# Minibinder changes against ribosomal RNA large subunit methyltransferase H from Clostridia

Target sequence: MKCTFLCVGKLKEDYTKKAVADYCTRLSKYCKTDVIEVPESDIAGEGEALLKKLPERCYLIALDLHGRMLDSVEFARLLDREMTRGASHFVFVIGGSDGIASGVTDKADFRLCLSPMTFTHQMTRVILAEQLYRSMKILAGETYHK

Starting binder: VRGWESFTLDELKQSLALYEARRRNPRRERAANAGRASPEQKAEWAEEARLTEEIIAEIRQLIAEKEAQ

Predicted complex (target, then binder):
């Protein structure tokens, strides 16, 4: 199984770089992980760049403040269900400061809201990487989530 | 399915290990042992187990093909 973080912009803060790298290393026990970054621009240009980077076959999850909120167990169960249905590659799209173009969110198989609070795209990537790791621990029946 | 054919040998082996680990579902096992699983839940779990075995078999076949090259 593969997991891709498809992100607008780069991690600029050292602590976010270290945190994402740490969780991706932990995730590497369960799946192949990678990060694809597209340049920050306007919402239409970002959307076009994101669409160009989408794999042909993936389960697309867009991070969207108007999406559905899940707790950690529900998120793990979403991944488990889709893996059972044959999803081999999950792609998580994280937009820039103005969100994600509708052309991208309309293609999403699931629109996920992490919180009604607003996070930077850098912090969103950290939180998502941690929740993905937590999901793998939940699905394996391993102690991490209490 | 067609997505698995694009994976490298290492990625297939990792995916196989992940799907094999998912065969052991402690949450379902605890619910079944305690008599808390409805017939509908048991049927759903049986179908999920069947689909998981189909995926495992597909990944194993692709590994065997790549190792034979």
């Amino acid at each position: 199984m593969k997991c891709t973080f498809l992100c607008v912009g780069k991690l600029k803060e050292d602590y976010t770089k270290k945190a994402v790298a740490d969780y991706c290393t932990r995730l590497s026990k369960y799946c192949k992980t990678d990060v694809i970054e597209v340049p920050e621009s306007d919402i239409a240009g970002e959307g076009e760049a994101l669409l160009k980077k989408l794999p042909e076959r993936c389960y697309l999850i867009a991070l969207d403040l108007h999406g559905r909120m899940l707790d950690s167990v529900e998120f793990a169960r979403l991944l488990d269900r889709e893996m059972t249905r044959g999803a081999s590659h999950f792609v998580f799209v994280i937009g820039g400061s103005d969100g994600i173009a509708s052309g991208v969110t309309d293609k999403a198989d699931f629109r996920l809201c992490l919180s009604p609070m607003t996070f930077t795209h850098q912090m969103t990537r950290v939180i998502l990487a941690e929740q993905l790791y937590r999901s793998m621990k939940i699905l394996a029946g391993e102690t991490y989530h209490k | 399915v067609r997505g698995w054919e694009s994976f490298t040998l290492d990625e297939l082996k990792q995916s196989l290990a992940l799907y094999e680990a998912r065969r052991r579902n402690p949450r379902r096992e605890r619910a079944a042992n305690a008599g808390r699983a409805s017939p509908e839940q048991k049927a759903e779990w049986a179908e999920e187990a069947r689909l998981t075995e189909e995926i495992i078999a597909e990944i194993r076949q692709l590994i065997a093909e790549k190792e034979a090259q």

All structures and binding effects described here, however plausible, were computed rather than measured.

## Trial 1: Y19->N

Binder Y19, in the first helix, lay against target M83 and hydrogen-bonded to the backbone of M83 and A87. Its replacement by asparagine was predicted to be strongly deleterious, and the starting design remained the running best. No reliable binding pose emerged. Asparagine can form hydrogen bonds, but probably lacked the reach and the ring surface needed here.

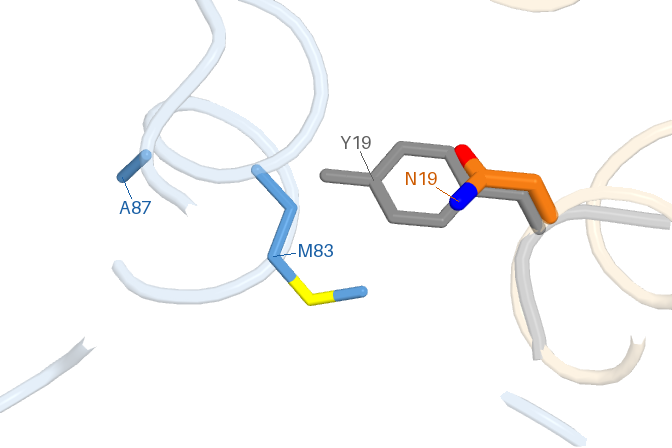
Y19->N overlaid on the earlier pose, with the old side chain in gray, the new one in orange and target M83 and A87 in blue. Dashes in these pictures mark polar contacts in a single prediction; the text follows the consensus of the predictions, so the two can differ.

## Trial 2: T8->S/E48->R

Binder T8, in the N-terminal loop, made no lasting target contact, while E48, in the second helix, touched target T84. Predicted affinity increased, and this variant became the running best. R48 kept the T84 contact and formed a salt bridge with target D80, whereas S8 stayed unengaged. Binder V1 and R22 also gained contacts with target R57 and L139, respectively. Reversing the charge near an aspartate was the likelier cause, although the changes were not tested separately.

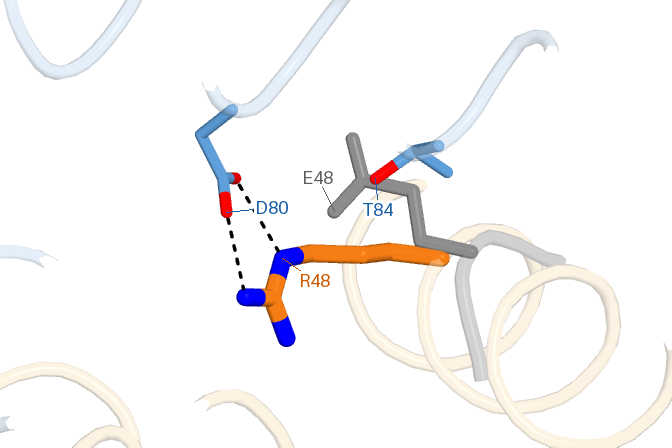
E48->R beside target D80 and T84.

## Trial 3: Y19->S/A21->E

In the binder's first helix, Y19 engaged target M83 and A87, and A21 rested against target A140. The pair of changes was expected to hurt severely and was discarded. The complex could not be modelled with confidence. Losing the tyrosine may have been enough, as in trial 1, though a charged side chain beside the nonpolar A140 could have contributed.

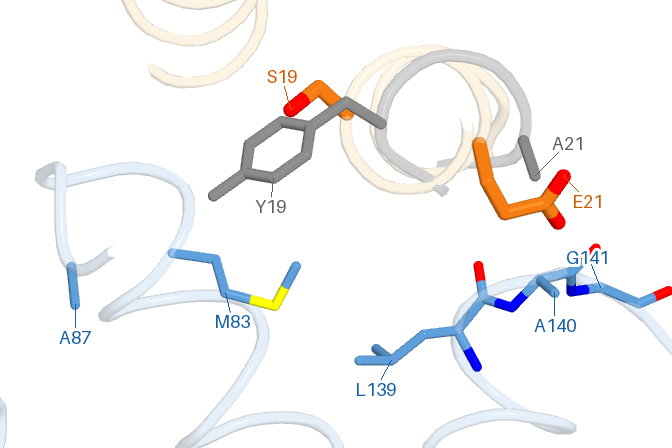
Y19->S/A21->E overlaid on the earlier pose near target M83, A87 and A140.

## Trial 4: L18->F

Binder L18, in the first helix, nestled against target M1 and M83. With phenylalanine there, the modelled interface deteriorated sharply, so leucine stayed. F18 additionally reached target Y30 and M136, and binder E11 gained contacts with target K2 and K32. However, binder V1, Q14 and A21 lost touch with target R57, Y30 and A140, respectively. The larger ring may have kept the helix from seating properly.

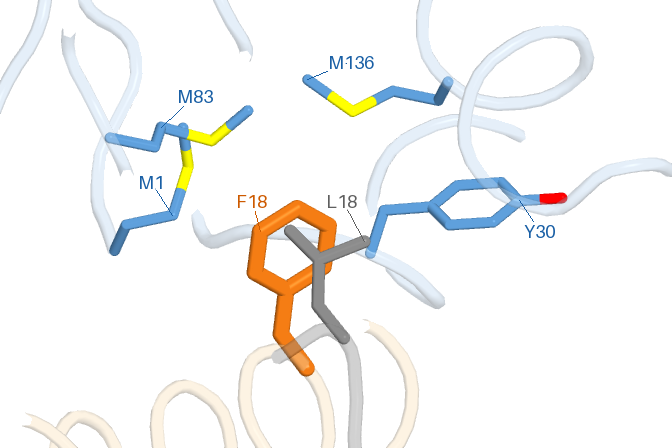
L18->F among target M1, Y30, M83 and M136.

## Trial 5: F7->E/L18->W

Binder F7, in the N-terminal loop, covered target M1, K2 and S88, and L18 touched target M1 and M83. Together the changes were predicted to be highly damaging, and neither was kept. No dependable pose was found. Glutamate removed an aromatic contact surface and tryptophan added even more bulk than phenylalanine had, so either could have been responsible.

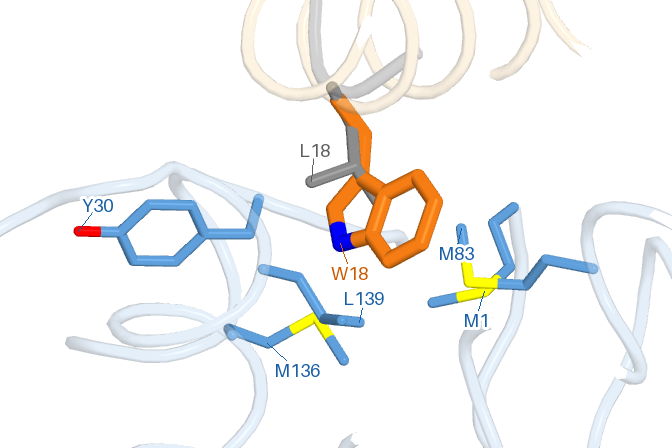
L18->W overlaid on the earlier pose near target M1, Y30, M83 and M136.

## Trial 6: L51->D/I55->T

Binder L51 and I55, one turn apart in the second helix, both leaned on target T84. Predicted affinity fell steeply, leaving the running best unchanged. The binder's placement became uncertain. These more polar side chains probably made poorer partners for the methyl group of T84, and both also favor a helix less than the originals.

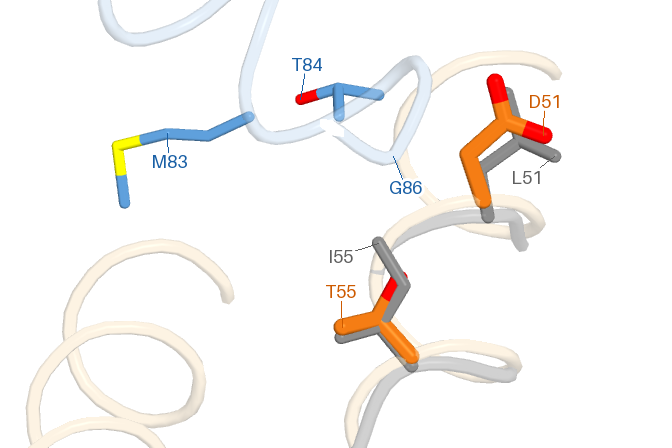
L51->D/I55->T overlaid on the earlier pose near target M83, T84 and G86.

## Trial 7: I55->L

This change exchanged binder I55, which touched target T84, for its isomer. It was predicted to be neutral and was not carried forward. L55 contacted both T84 and G86, and binder E11 formed a salt bridge with target K32, while binder A21 and R22 lost their contacts with target A140 and L139. Similar size and hydrophobicity apparently mattered more than the position of the branch.

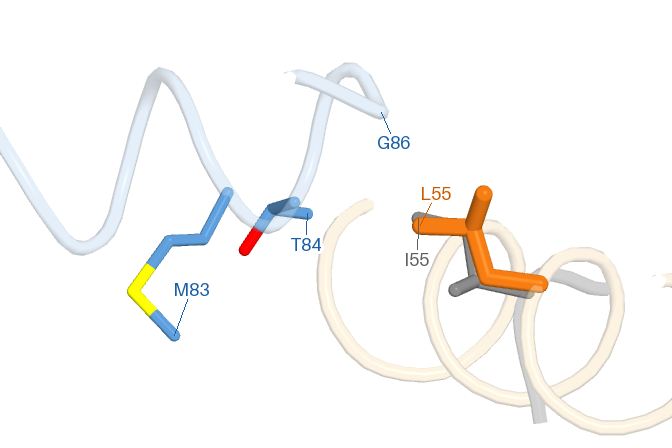
I55->L beside target M83, T84 and G86.

## Trial 8: E5->D/R22->G

Binder E5, in the loop, formed a salt bridge with target R57. Binder R22, in the first helix, formed one with target D80, hydrogen-bonded to the D80 backbone and to T84, and lay along M83 and L139. The combination was predicted to be severely deleterious and was dropped. It yielded no convincing pose. Glycine, which removes the whole side chain and destabilizes helices, was a likelier cause than the shorter acid at position 5.

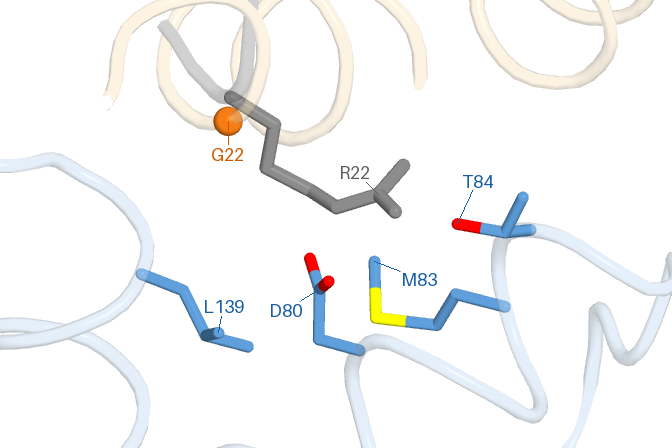
R22->G overlaid on the earlier pose near target D80, M83, T84 and L139.

## Trial 9: R22->Y/I55->V

Binder R22 was anchored at target D80 and its neighbors, and I55 met target T84. The modelled interface deteriorated greatly, and the running best was retained. Y22 still hydrogen-bonded to D80 and T84 and touched M83 and L139, but could not form the salt bridge. V55 only grazed the target. Binder W4 gained a hydrogen bond to the backbone of target G86, while Y19 lost its bond to target A87. Both the missing charge and the reduced packing could have counted.

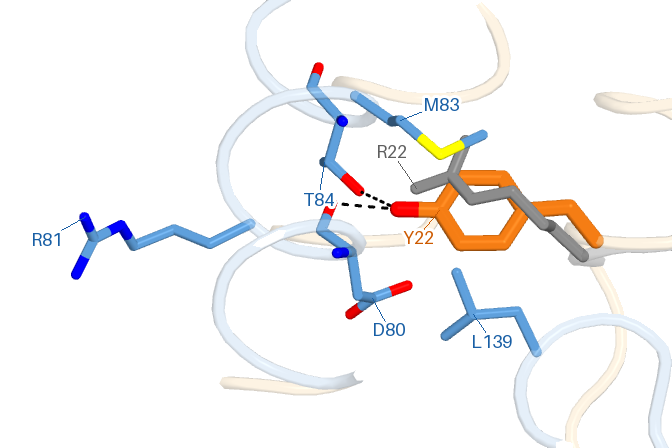
R22->Y among target D80, M83, T84 and L139.

## Trial 10: R48->L

Binder R48 paired with target D80 and touched T84. Leucine in its place was expected to hurt considerably, so arginine stayed. L48 preserved only the T84 contact, and new salt bridges from binder R28 to target D80 and from binder E11 to target K32 did not compensate. A purely nonpolar side chain probably suited this site near D80 poorly.

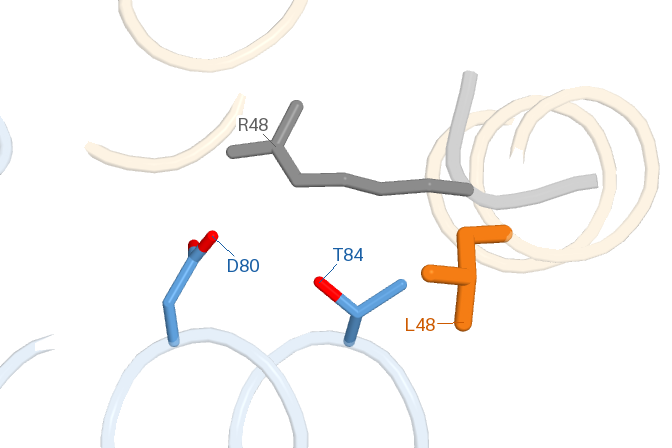
R48->L beside target D80 and T84.

## Trial 11: F7->D/L18->K

Binder F7 and L18 both bore on target M1, with F7 also touching K2 and S88, and L18 touching M83. Predicted affinity decreased drastically, and both changes were set aside. No trustworthy complex was obtained. Each change put a charge where a hydrophobic side chain had covered methionine, which plausibly cost packing and made it harder to shed water.

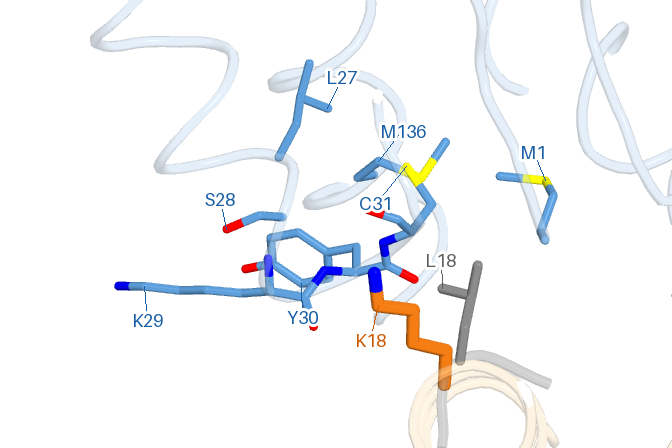
L18->K overlaid on the earlier pose near target M1, Y30 and M136.

## Trial 12: F7->R/I55->R

Binder F7 sat over target M1, K2 and S88, and I55 against target T84. The two arginines were predicted to be very damaging and were not adopted. The binder had no well-defined pose. Both sites lost a hydrophobic side chain, and R7 may also have been repelled by target K2, but their effects could not be separated.

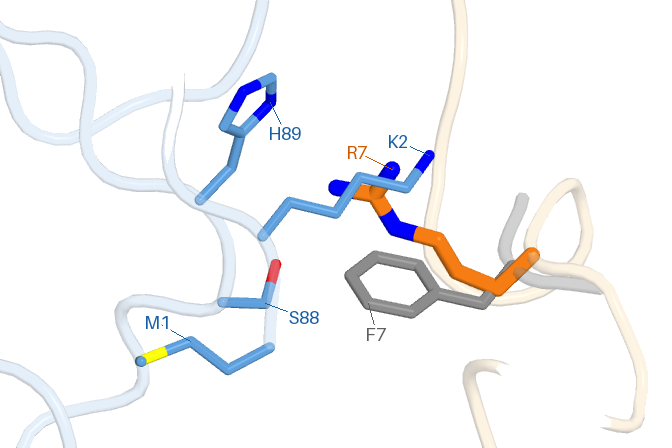
F7->R overlaid on the earlier pose near target M1, K2 and S88.

## Trial 13: L51->F

Binder L51 contacted only target T84. Phenylalanine was predicted to be deleterious, though less so than at position 18, and was not kept. F51 still touched T84, and binder E11 and I55 gained contacts with target K32 and G86. Along the first helix, however, Q14, Y19 and A21 lost contacts with target Y30, A87 and A140, respectively. The extra bulk may have shifted the binder slightly.

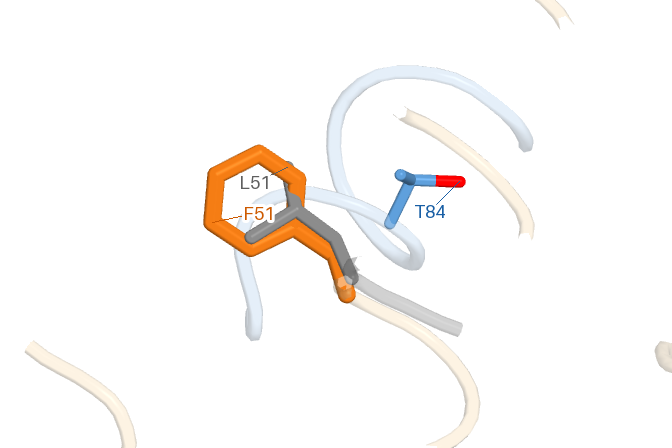
L51->F beside target T84.

## Trial 14: E5->M/R22->K

Binder E5 was paired with target R57, and R22 held target D80, M83, T84 and L139. The changes were expected to hurt badly, and the running best stood. Modelling gave no credible pose. Methionine could not form the R57 salt bridge, and lysine, although positive, lacks the branched hydrogen-bonding group of arginine. Either loss might explain the result.

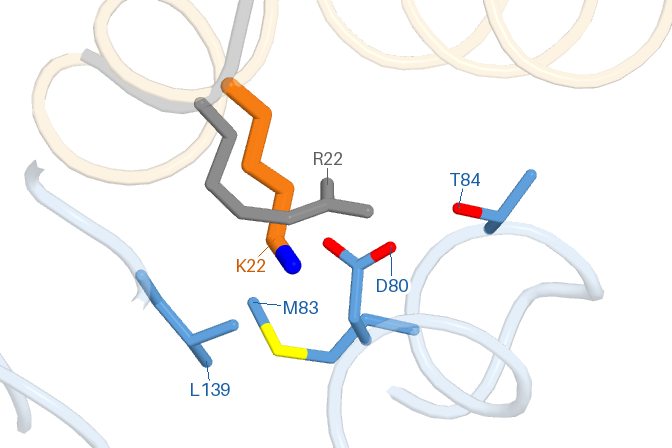
R22->K overlaid on the earlier pose near target D80, M83, T84 and L139.

## Trial 15: F7->D

Here binder F7, the partner of target M1, K2 and S88, was changed alone. Predicted affinity dropped sharply, and phenylalanine was retained. Again the binder could not be placed reliably, so this change was sufficient to account for trial 11. Any attraction between aspartate and K2 apparently could not replace the packing of the ring.

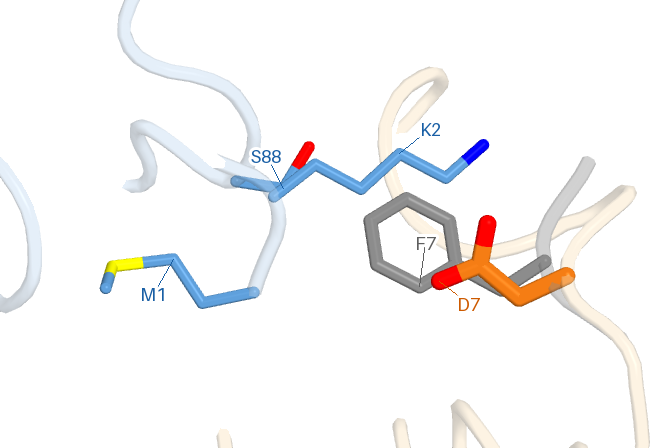
F7->D overlaid on the earlier pose near target M1, K2 and S88.

## Trial 16: V1->M/S8->T

Binder V1, at the tip of the loop, touched target R57, while S8 had no persistent partner. The pair was predicted to be advantageous and became the running best, restoring the original threonine at position 8. Binder M1 likewise touched R57, and T8 remained unengaged. Methionine may have fitted better along the aliphatic part of R57, but the contacts did not explain the gain or show which change produced it.

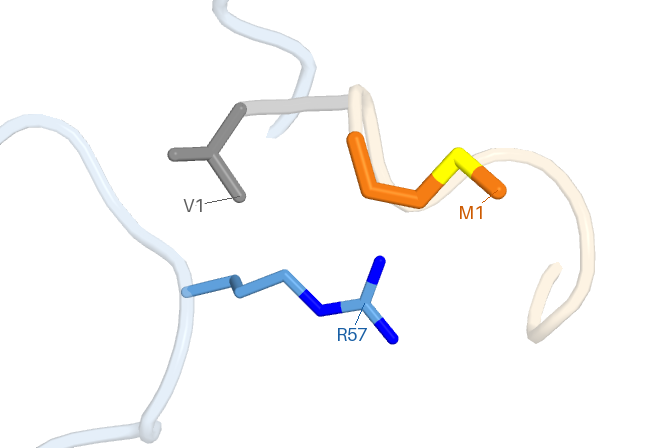
V1->M beside target R57, with the old binder overlaid on the new pose.

## Trial 17: R22->Y

Binder R22, with its salt bridge to target D80 and contacts with M83, T84 and L139, was now changed alone. Tyrosine was predicted to be strongly deleterious and was not carried forward. Y22 hydrogen-bonded to the D80 side chain and touched T84 and L139, but the salt bridge, the other hydrogen bonds and the M83 contact disappeared. Binder Y19 again lost its bond to target A87, and scattered new contacts did not make up the loss. With the earlier trials, this suggested a need for both the charge and the geometry of arginine.

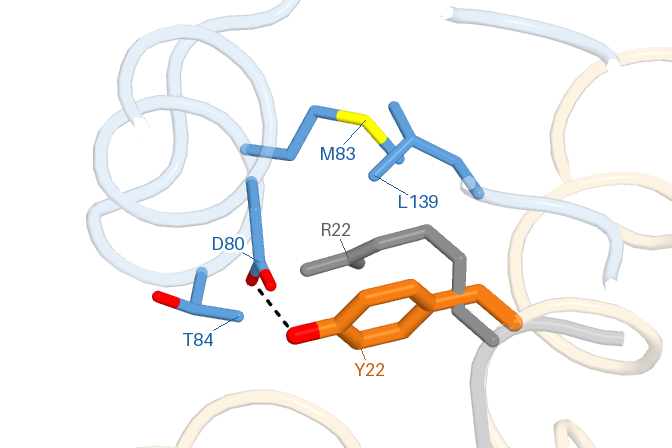
R22->Y among target D80, M83, T84 and L139.

## Trial 18: P26->H

Binder P26, in the first helix, had no stable contact with the target. With histidine there, the modelled interface improved, giving a new running best. H26 lay against target D80 and hydrogen-bonded to it, while binder R48 gave up its salt bridge to that residue. Binder N25 gained hydrogen bonds to the backbone of target I138 and L139, and L18 reached target Y30. Besides supplying a partner for D80, replacing the rigid proline may have let the helix settle closer.

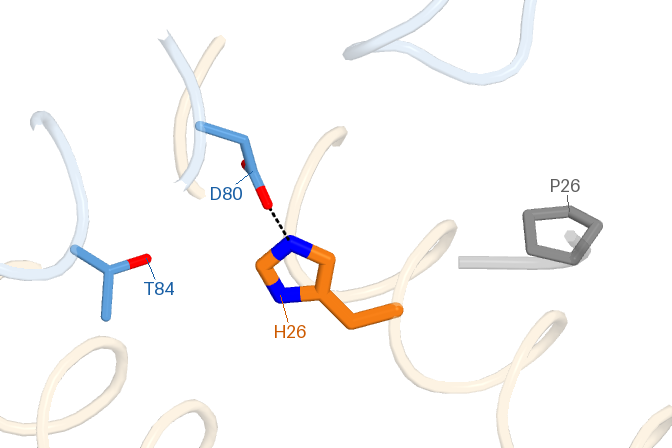
P26->H beside target D80 and T84, with the old binder overlaid on the new pose.

## Trial 19: L18->T/R48->N

Binder L18 was by now surrounded by target M1, Y30, M83 and M136, whereas R48 touched only target T84. The pair was predicted to be tolerated, with no clear gain, and was not adopted. T18 traded the hydrophobic contacts for a hydrogen bond to the Y30 backbone, N48 still touched T84, and binder Q14 gained a bond to the backbone of target C31. These bonds may have offset the lost packing, and arginine probably mattered less at position 48 once H26 engaged D80.

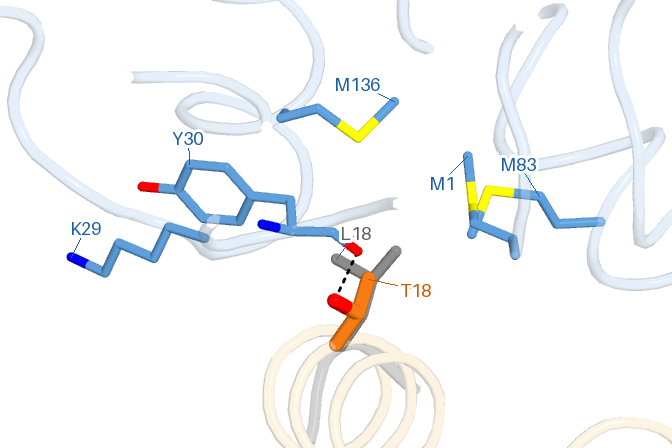
L18->T among target M1, Y30, M83 and M136.

## The best design and what the target favors

The best design came from trial 18 and differed from the start by V1->M/P26->H/E48->R. Its interface was modelled with confidence, and its predicted binding was far better.

Final binder: MRGWESFTLDELKQSLALYEARRRNHRRERAANAGRASPEQKAEWAERARLTEEIIAEIRQLIAEKEAQ

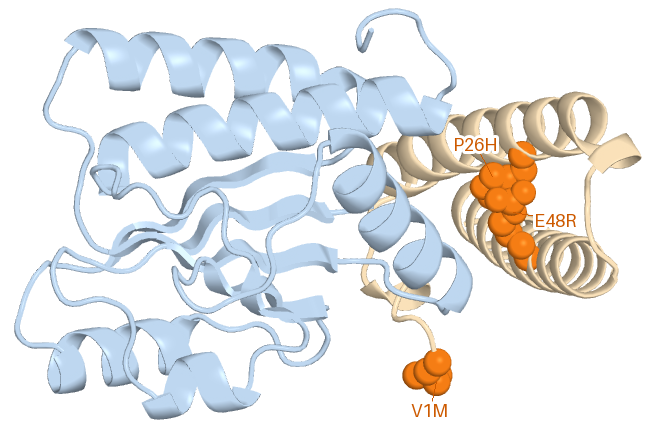
The final complex, with the target in pale blue, the binder in pale orange and the side chains that differ from the start as orange spheres.

The predictions favored an interface carried by the binder's first helix and N-terminal loop. They called for a large hydrophobic ring at position 7, over target M1, K2 and S88, and for tyrosine at 19, spanning target M83 and the A87 backbone. Position 18 suited leucine, with threonine tolerated in one combination. Binder W4, E11, Q14 and S15 also engaged the target but were never varied.

Target D80 was best served by arginine at binder position 22 and histidine at 26, with N25 bonding to the target backbone nearby. Arginine at 48 appeared useful while it paired with D80. On the second helix, the predictions favored medium-sized aliphatic side chains against target T84: leucine at 51, and isoleucine or leucine at 55.

The predictions argued against charge at position 7, small polar residues at 19, replacing R22, leucine at 48, and aromatic bulk at 18 or 51, even where that bulk added contacts.